Side-chain edits to a minibinder against bacterial enoyl-CoA hydratase

The target is a bacterial enoyl-CoA hydratase, and the sequence used may cover just one domain. Its site is a group of beta strands bordered by loops and helical residues.

Target sequence: MIDFQTAPANYNHWTMTLDGPVAHLTMDVNPSATLNEGYELKLNSYDLGVDIELYDAVQRLRFEHPEVKTVVMDSAKDNIFCAGANISMLGVSSHAHKVNFCKFTNETRNSIEDASVNSGQRYISAVKGVAAGGGYELALATDYILLADDGVLGIFRLKKT

Starting minibinder, 63 residues: GKPPTPIIRLNSKVGDRKTVILKQSDAVPDDSDDPDIPTMETTAYIVKEGGKERLKVDVIVKN

Modelled complex:
Amino acid sequence: MIDFQTAPANYNHWTMTLDGPVAHLTMDVNPSATLNEGYELKLNSYDLGVDIELYDAVQRLRFEHPEVKTVVMDSAKDNIFCAGANISMLGVSSHAHKVNFCKFTNETRNSIEDASVNSGQRYISAVKGVAAGGGYELALATDYILLADDGVLGIFRLKKT
Amino acid sequence: GKPPTPIIRLNSKVGDRKTVILKQSDAVPDDSDDPDIPTMETTAYIVKEGGKERLKVDVIVKN
């Protein structure tokens, strides 16, 4: 049974930190905290459970923290922002799960854009290392990308996630 | 549609800082009649924490 109810104190993958008008959303995916068995979430790759937390964070900032005007999205992992949807997870998932997962991730990214346009909460992605596939799409959903010299933005997939 | 997300390239050397002034309207089409849009004084830098290099971003919101 999938539990869509969560809160920042219970997150496995994201950390929300508040500093007056600025919030930080830090991605540090726990590779073993998977929604299903049979895969690991390496390199900040994500399954549905990772995006459940991100969607919750975006909504909590809008409803519970209206004083926040800027959200900085970054990674606690070395040389990686986000490797995109976890390929091993996709390989063991039903077709229906994959379709619904893709829709959920799109809705989550839409919610970031909506928060910017309609709640005045501007998002900045801080990319050091790789943002690939759906991880690049996540950075593109923010209002600004700050790209370190070693940053790579692209659609190519890492050989293994 | 949405304009392309701006990409702001940074120096990656430890100890260097880059400060840019960002406006809320710069990321989307500006239909506002209000010219007094808040700014985000954004400072980015690389630090070493626990043997890792982290990109840190500090923001000051100015109205």
């Amino acid at each position: 049974m999938i539990d869509f109810q969560t809160a920042p104190a219970n997150y496995n993958h994201w950390t929300m930190t508040l500093d007056g008008p600025v919030a930080h959303l830090t991605m540090d995916v726990n590779p073993s905290a998977t929604l299903n068995e049979g895969y690991e979430l390496k390199l900040n790759s994500y399954d549905l459970g990772v995006d459940i937390e991100l969607y919750d964070a975006v909504q909590r900032l809008r409803f519970e923290h209206p004083e926040v005007k800027t959200v900085v999205m970054d990674s606690a992992k070395d040389n990686i922002f986000c490797a995109g949807a976890n390929i091993s997870m996709l390989g063991v998932s039903s077709h229906a799960h994959k379709v619904n997962f893709c829709k959920f991730t799109n809705e989550t990214r839409n919610s970031i854009e909506d928060a910017s346009v309609n709640s005045g909460q501007r998002y900045i992605s801080a990319v050091k290392g790789v943002a690939a596939g759906g991880g690049y799409e996540l950075a593109l959903a923010t209002d600004y990308i700050l790209l370190a010299d070693d940053g790579v933005l692209g659609i190519f997939r890492l050989k293994k996630t | 549609g949405k304009p392309p997300t701006p990409i702001i390239r940074l120096n990656s050397k430890v100890g260097d800082r880059k400060t840019v002034i960002l406006k809320q309207s710069d990321a989307v089409p500006d239909d506002s009649d209000d010219p007094d849009i808040p700014t985000m004084e954004t400072t980015a830098y690389i630090v070493k924490e626990g043997g890792k290099e982290r990109l840190k971003v500090d923001v000051i919101v100015k109205n």

The binder's first strand pairs with the target backbone at Ile145 and Leu147, while its fourth strand runs across the site from target Asp78 to Pro21. All structures and binding changes here are computed predictions, with none measured in the lab. Each variant is made from and compared with the template, the best design so far.

The variant with threonine in place of Ile8, phenylalanine in place of Glu53 and glutamate in place of Val57 is predicted to bind far less tightly than the template. It cannot be placed reliably on the target. Binder Ile8 and Val57 both lie against target Leu146 in the template, so polar groups may be unwelcome there, and phenylalanine cannot keep the salt bridge to target Lys128.

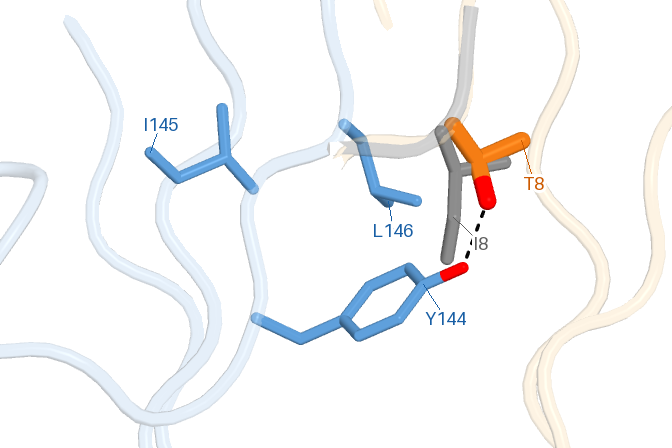
Threonine (orange) in place of binder Ile8 (gray), with target Tyr144, Ile145 and Leu146 (blue). The close-ups each come from a single predicted structure, whose polar contacts are dashed; the discussion ignores those that don't recur across predictions.

For leucine in place of Ile8, proline in place of Arg9 and alanine in place of Val59, the modelled interface is far worse. Binder Leu8 keeps the strand pairing, but Pro9 hardly reaches target Leu147, and Ala59 only grazes target Val22 and Thr70. Lost packing and proline's poor fit in strands may both contribute.

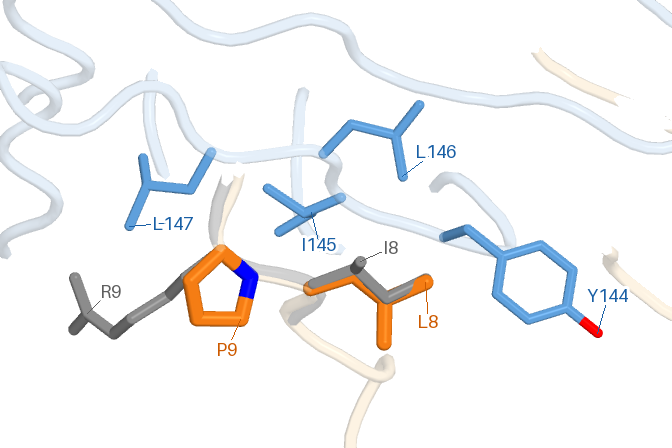
Leucine and proline in place of binder Ile8 and Arg9, with target Tyr144 through Leu147.

With tyrosine in place of Lys2, isoleucine in place of Val57 and serine in place of Val59, the binder likely ranks far below the template. Tyrosine gives up lysine's salt bridge to target Glu113 and its hydrogen bonds to the target backbone. Serine loses most of the contact with target Val22 and Thr70. Isoleucine adds target Ala126, apparently too little to compensate.

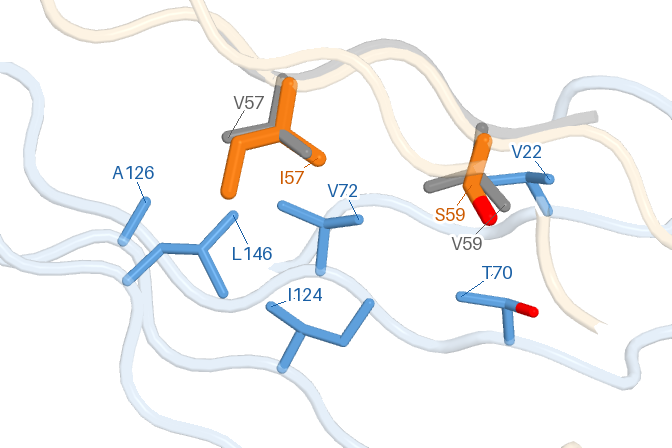
Isoleucine and serine in place of binder Val57 and Val59, with target Val22, Thr70, Val72 and Ala126.

The variant with phenylalanine in place of Leu10, arginine in place of Ser12 and tyrosine in place of Met40 is expected to bind much more weakly. The first strand gains backbone bonds to target Asp149, but the arginine sits near the like charge of target Lys128. Tyrosine also loses methionine's contacts with target Arg122, Ile124 and Tyr144, perhaps because a rigid ring cannot follow that surface.

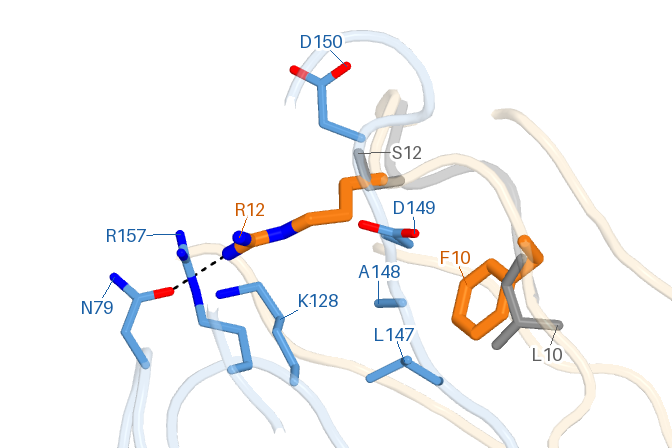
Phenylalanine and arginine in place of binder Leu10 and Ser12, with target Lys128, Leu147 and Asp149.

For glycine in place of Leu22, predicted binding is far worse, and no dependable bound arrangement emerges. This second-strand leucine rests on target Ile124 and Tyr144 in the template. Glycine removes that hydrophobic contact and may also loosen the binder's own sheet.

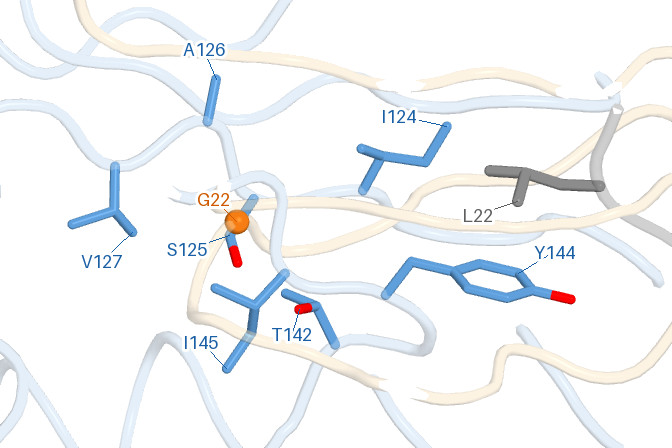
Glycine in place of binder Leu22, overlaid on the template's pose, with target Ile124 and Tyr144.

With phenylalanine in place of Pro6 and leucine in place of both Val59 and Val61, the binder likely falls far below the template. Binder Phe6 adds a backbone bond to target Asp143, Leu59 extends to target Val72 and Ile124, and Leu61 keeps valine's partners. However, binder Thr5, Ser12 and Gln24 each lose some packing, so the added bulk may shift the fit.

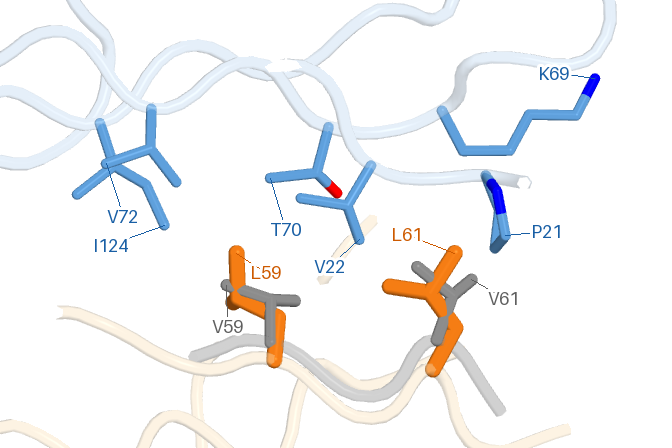
Leucines in place of binder Val59 and Val61, with target Pro21, Val22, Lys69 and Thr70.

The variant with valine in place of Leu22, methionine in place of Arg54 and alanine in place of Val59 is predicted to bind less tightly. Valine and methionine retain the old partners, but alanine scarcely meets target Val22 and leaves target Thr70. Binder Met40 also slips off target Arg122 and Tyr144. Thinner packing over the target's strands is a plausible cause.

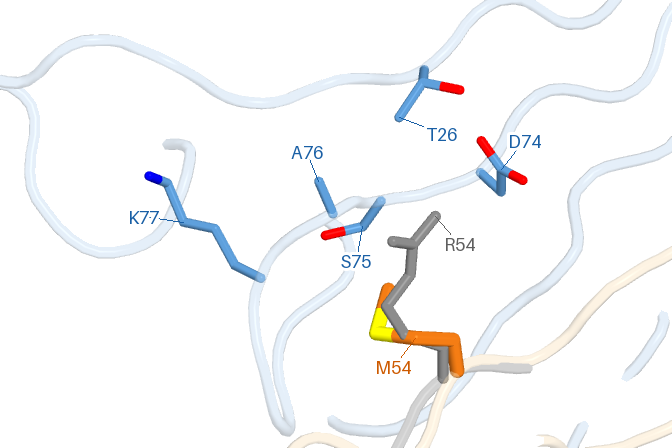
Methionine in place of binder Arg54, with target Asp74, Ser75 and Ala76.

For isoleucine in place of Val61, the computed interface binds better. This fourth-strand residue stays on target Pro21, while target Lys69 now meets binder Gln24 instead. A larger hydrophobic side chain may suit the proline ring, though the contacts do not clearly explain the gain. The edit is carried forward.

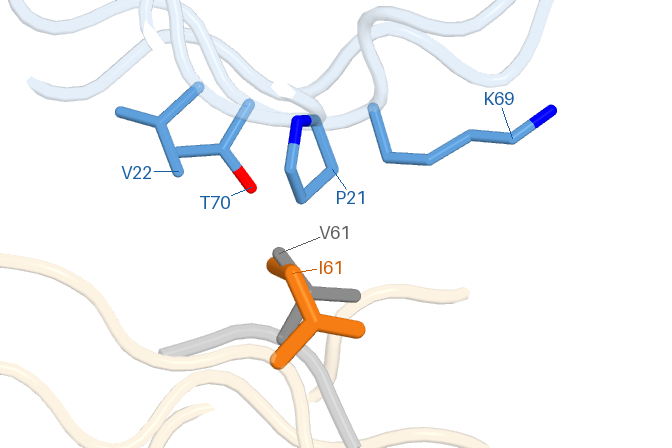
Isoleucine in place of binder Val61, with target Pro21 and Lys69.

With leucine in place of Ser12, proline in place of Asp26 and isoleucine in place of Lys52, the binder likely ranks above the template. Leucine, like serine, makes little contact. Proline trades a salt bridge with target Arg122 for packing against it, and isoleucine covers target Lys77 as well as Asp78. A stiffer loop or broader packing could be responsible, and all three edits join the template.

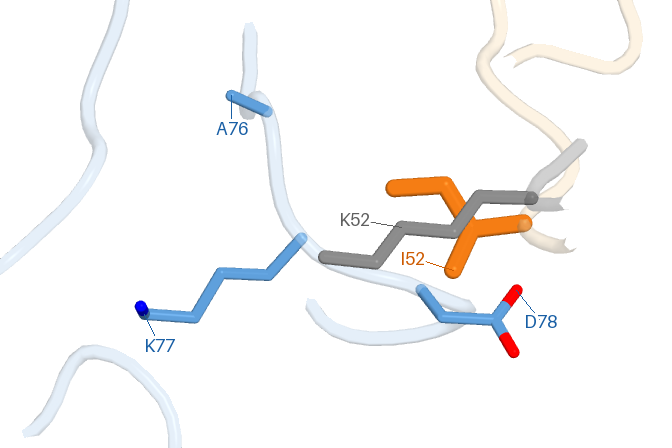
Isoleucine in place of binder Lys52, with target Ala76, Lys77 and Asp78.

The variant with arginine in place of Pro6, leucine in place of Gln24 and isoleucine in place of Leu55 is expected to bind about as tightly as the template. Leucine loses glutamine's hydrogen bonds to target Lys69 and Gly120, and isoleucine falls short of target Ala148. New backbone bonds, including arginine's to target Asp143, may offset this. The template is unchanged.

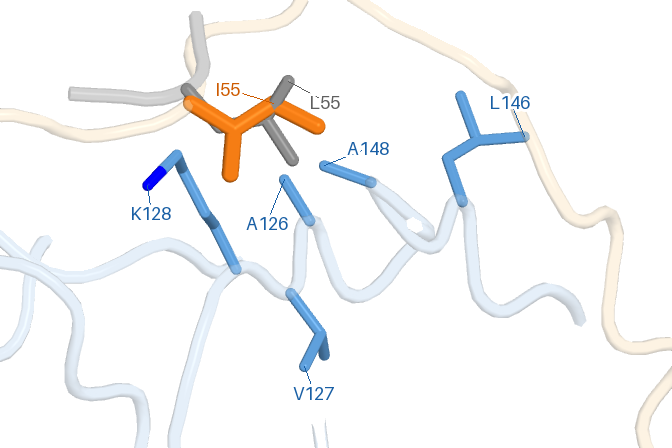
Isoleucine in place of binder Leu55, with target Ala126, Val127, Lys128 and Ala148.

For phenylalanine in place of Gln24, aspartate in place of Ser25 and leucine in place of Ile61, modelled binding is better. The ring lies along target Lys69 and Arg122, though without glutamine's side-chain hydrogen bonds. Aspartate forms a salt bridge with that arginine, which serine only brushes, and binder Pro26 settles onto target Asp143 and Tyr144. Leucine keeps isoleucine's partners, so the loop seems the likelier source of the gain, although no edit is isolated. All three are kept.

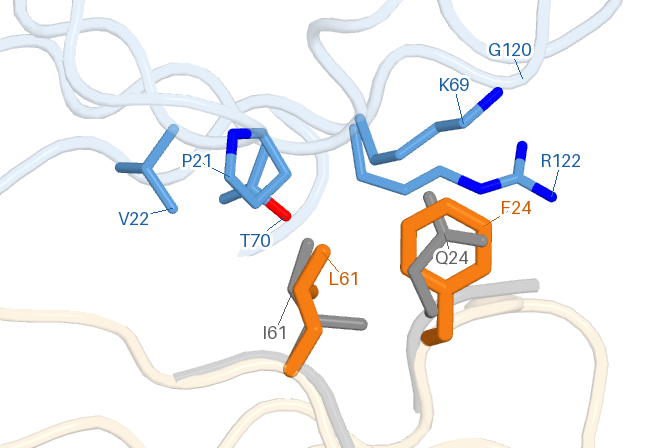
Phenylalanine and leucine in place of binder Gln24 and Ile61, with target Pro21, Lys69 and Arg122.

With glutamate in place of Arg9, phenylalanine in place of Leu22 and valine in place of Lys23, the binder likely ranks below the template. Phenylalanine reaches target Leu146, but the charge reversal removes a salt bridge to target Asp149, and binder position 23 loses its backbone bond to target Tyr144. The bridge from binder Asp25 to target Arg122 also breaks. These polar losses probably outweigh the added packing.

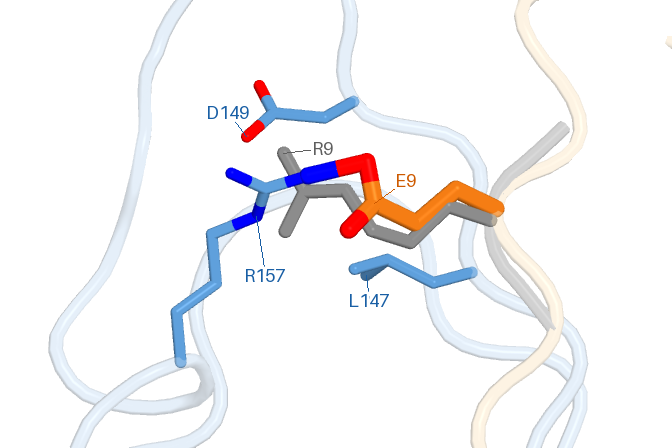
Glutamate in place of binder Arg9, with target Leu147, Asp149 and Arg157.

The variant with alanine in place of Leu10, phenylalanine in place of Ile52 and serine in place of Val57 is predicted to bind far less tightly, and its position on the target is uncertain. In the template, the leucine pairs with the target strand, the isoleucine meets target Asp78 and the valine meets target Leu146. Shrinking two hydrophobic strand residues may undermine both fold and interface.

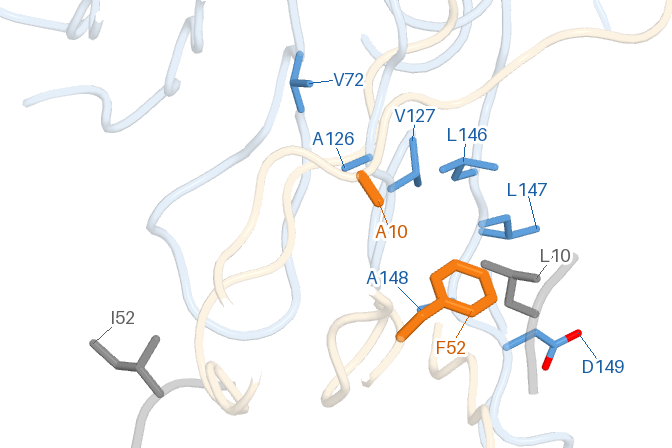
Alanine and phenylalanine in place of binder Leu10 and Ile52, overlaid on the template's pose, with target Leu146 through Asp149.

For lysine in place of Glu53, computed binding is essentially unchanged. The salt bridge to target Lys128 gives way to one with target Asp150, suggesting that these loops offer a partner for either charge. The template keeps glutamate.

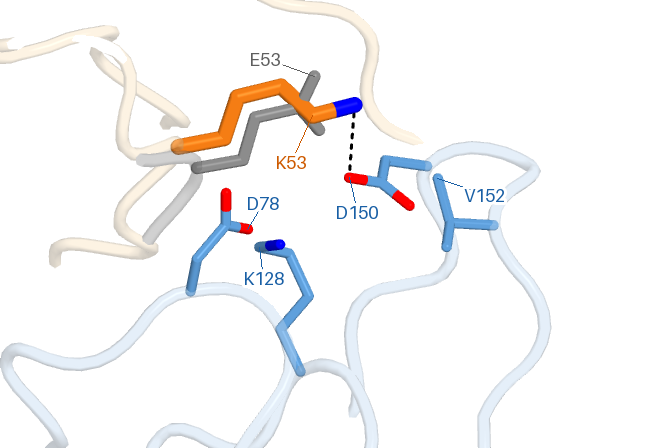
Lysine in place of binder Glu53, with target Asp78, Lys128 and Asp150.

With isoleucine in place of Lys23, lysine in place of Gly51 and arginine in place of Lys56, the binder likely ranks far below the template, and no trustworthy complex is predicted. The old contacts explain little: a backbone bond to target Tyr144 and glancing approaches to target Asp78 and Asp74. The binder's loop may need glycine's flexibility to turn.

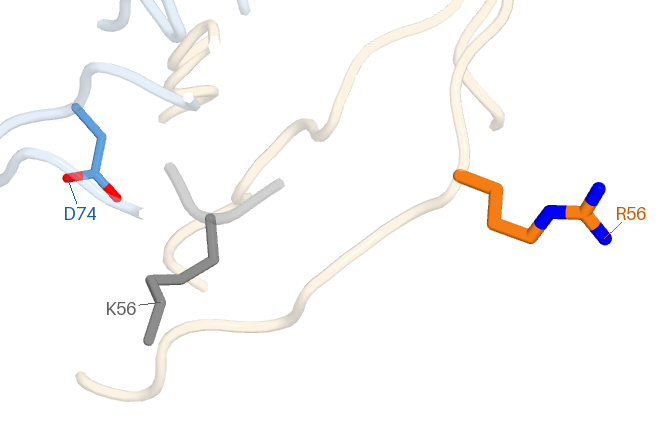
Arginine in place of binder Lys56, overlaid on the template's pose, with target Asp74.

The variant with alanine in place of Ile8 is predicted to bind about as tightly as the template, which keeps isoleucine. The backbone bonds to target Ile145 and Leu147 persist, and binder Val20 takes over the contact with target Leu146. This position thus seems to act mainly through its backbone, which points toward the accompanying edits in its earlier variants.

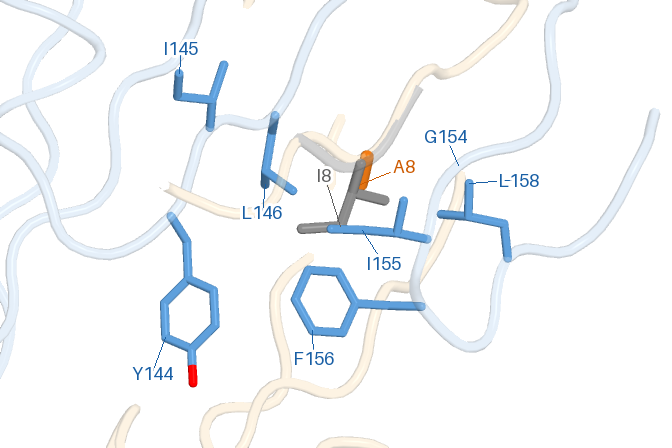
Alanine in place of binder Ile8, with target Tyr144, Ile145 and Leu146.

The best design carries Leu12, Phe24, Asp25, Pro26, Ile52 and Leu61. Its interface is modelled with confidence, and it is predicted to bind far better than the start.

Final sequence: GKPPTPIIRLNLKVGDRKTVILKFDPAVPDDSDDPDIPTMETTAYIVKEGGIERLKVDVILKN

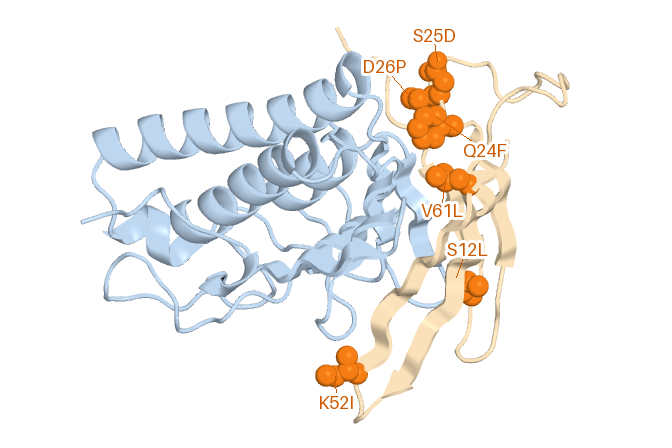
The final complex, with the target pale blue, the binder pale orange and side chains that differ from the start as orange spheres.

The predictions favor a binder whose residues 6 to 10 pair with the target backbone from Ile145 to Asp149, with binder Lys2 and Arg9 offering positive charges to target Glu113 and Asp149. They favor hydrophobic side chains at binder positions 22, 40, 55, 57 and 59 over the target's strands, and isoleucine or leucine at 61 against target Pro21. Around target Arg122, they prefer an aromatic residue, an acid and a proline at binder positions 24 to 26. Binder position 8 tolerates alanine, and 53 accepts either charge.

The clearest thing to avoid is glycine at binder position 22. On the weaker evidence of combined edits, the predictions also disfavor polar residues at 57, departures from valine at 59, proline or glutamate at 9, tyrosine at 2 or 40, and lysine at 51.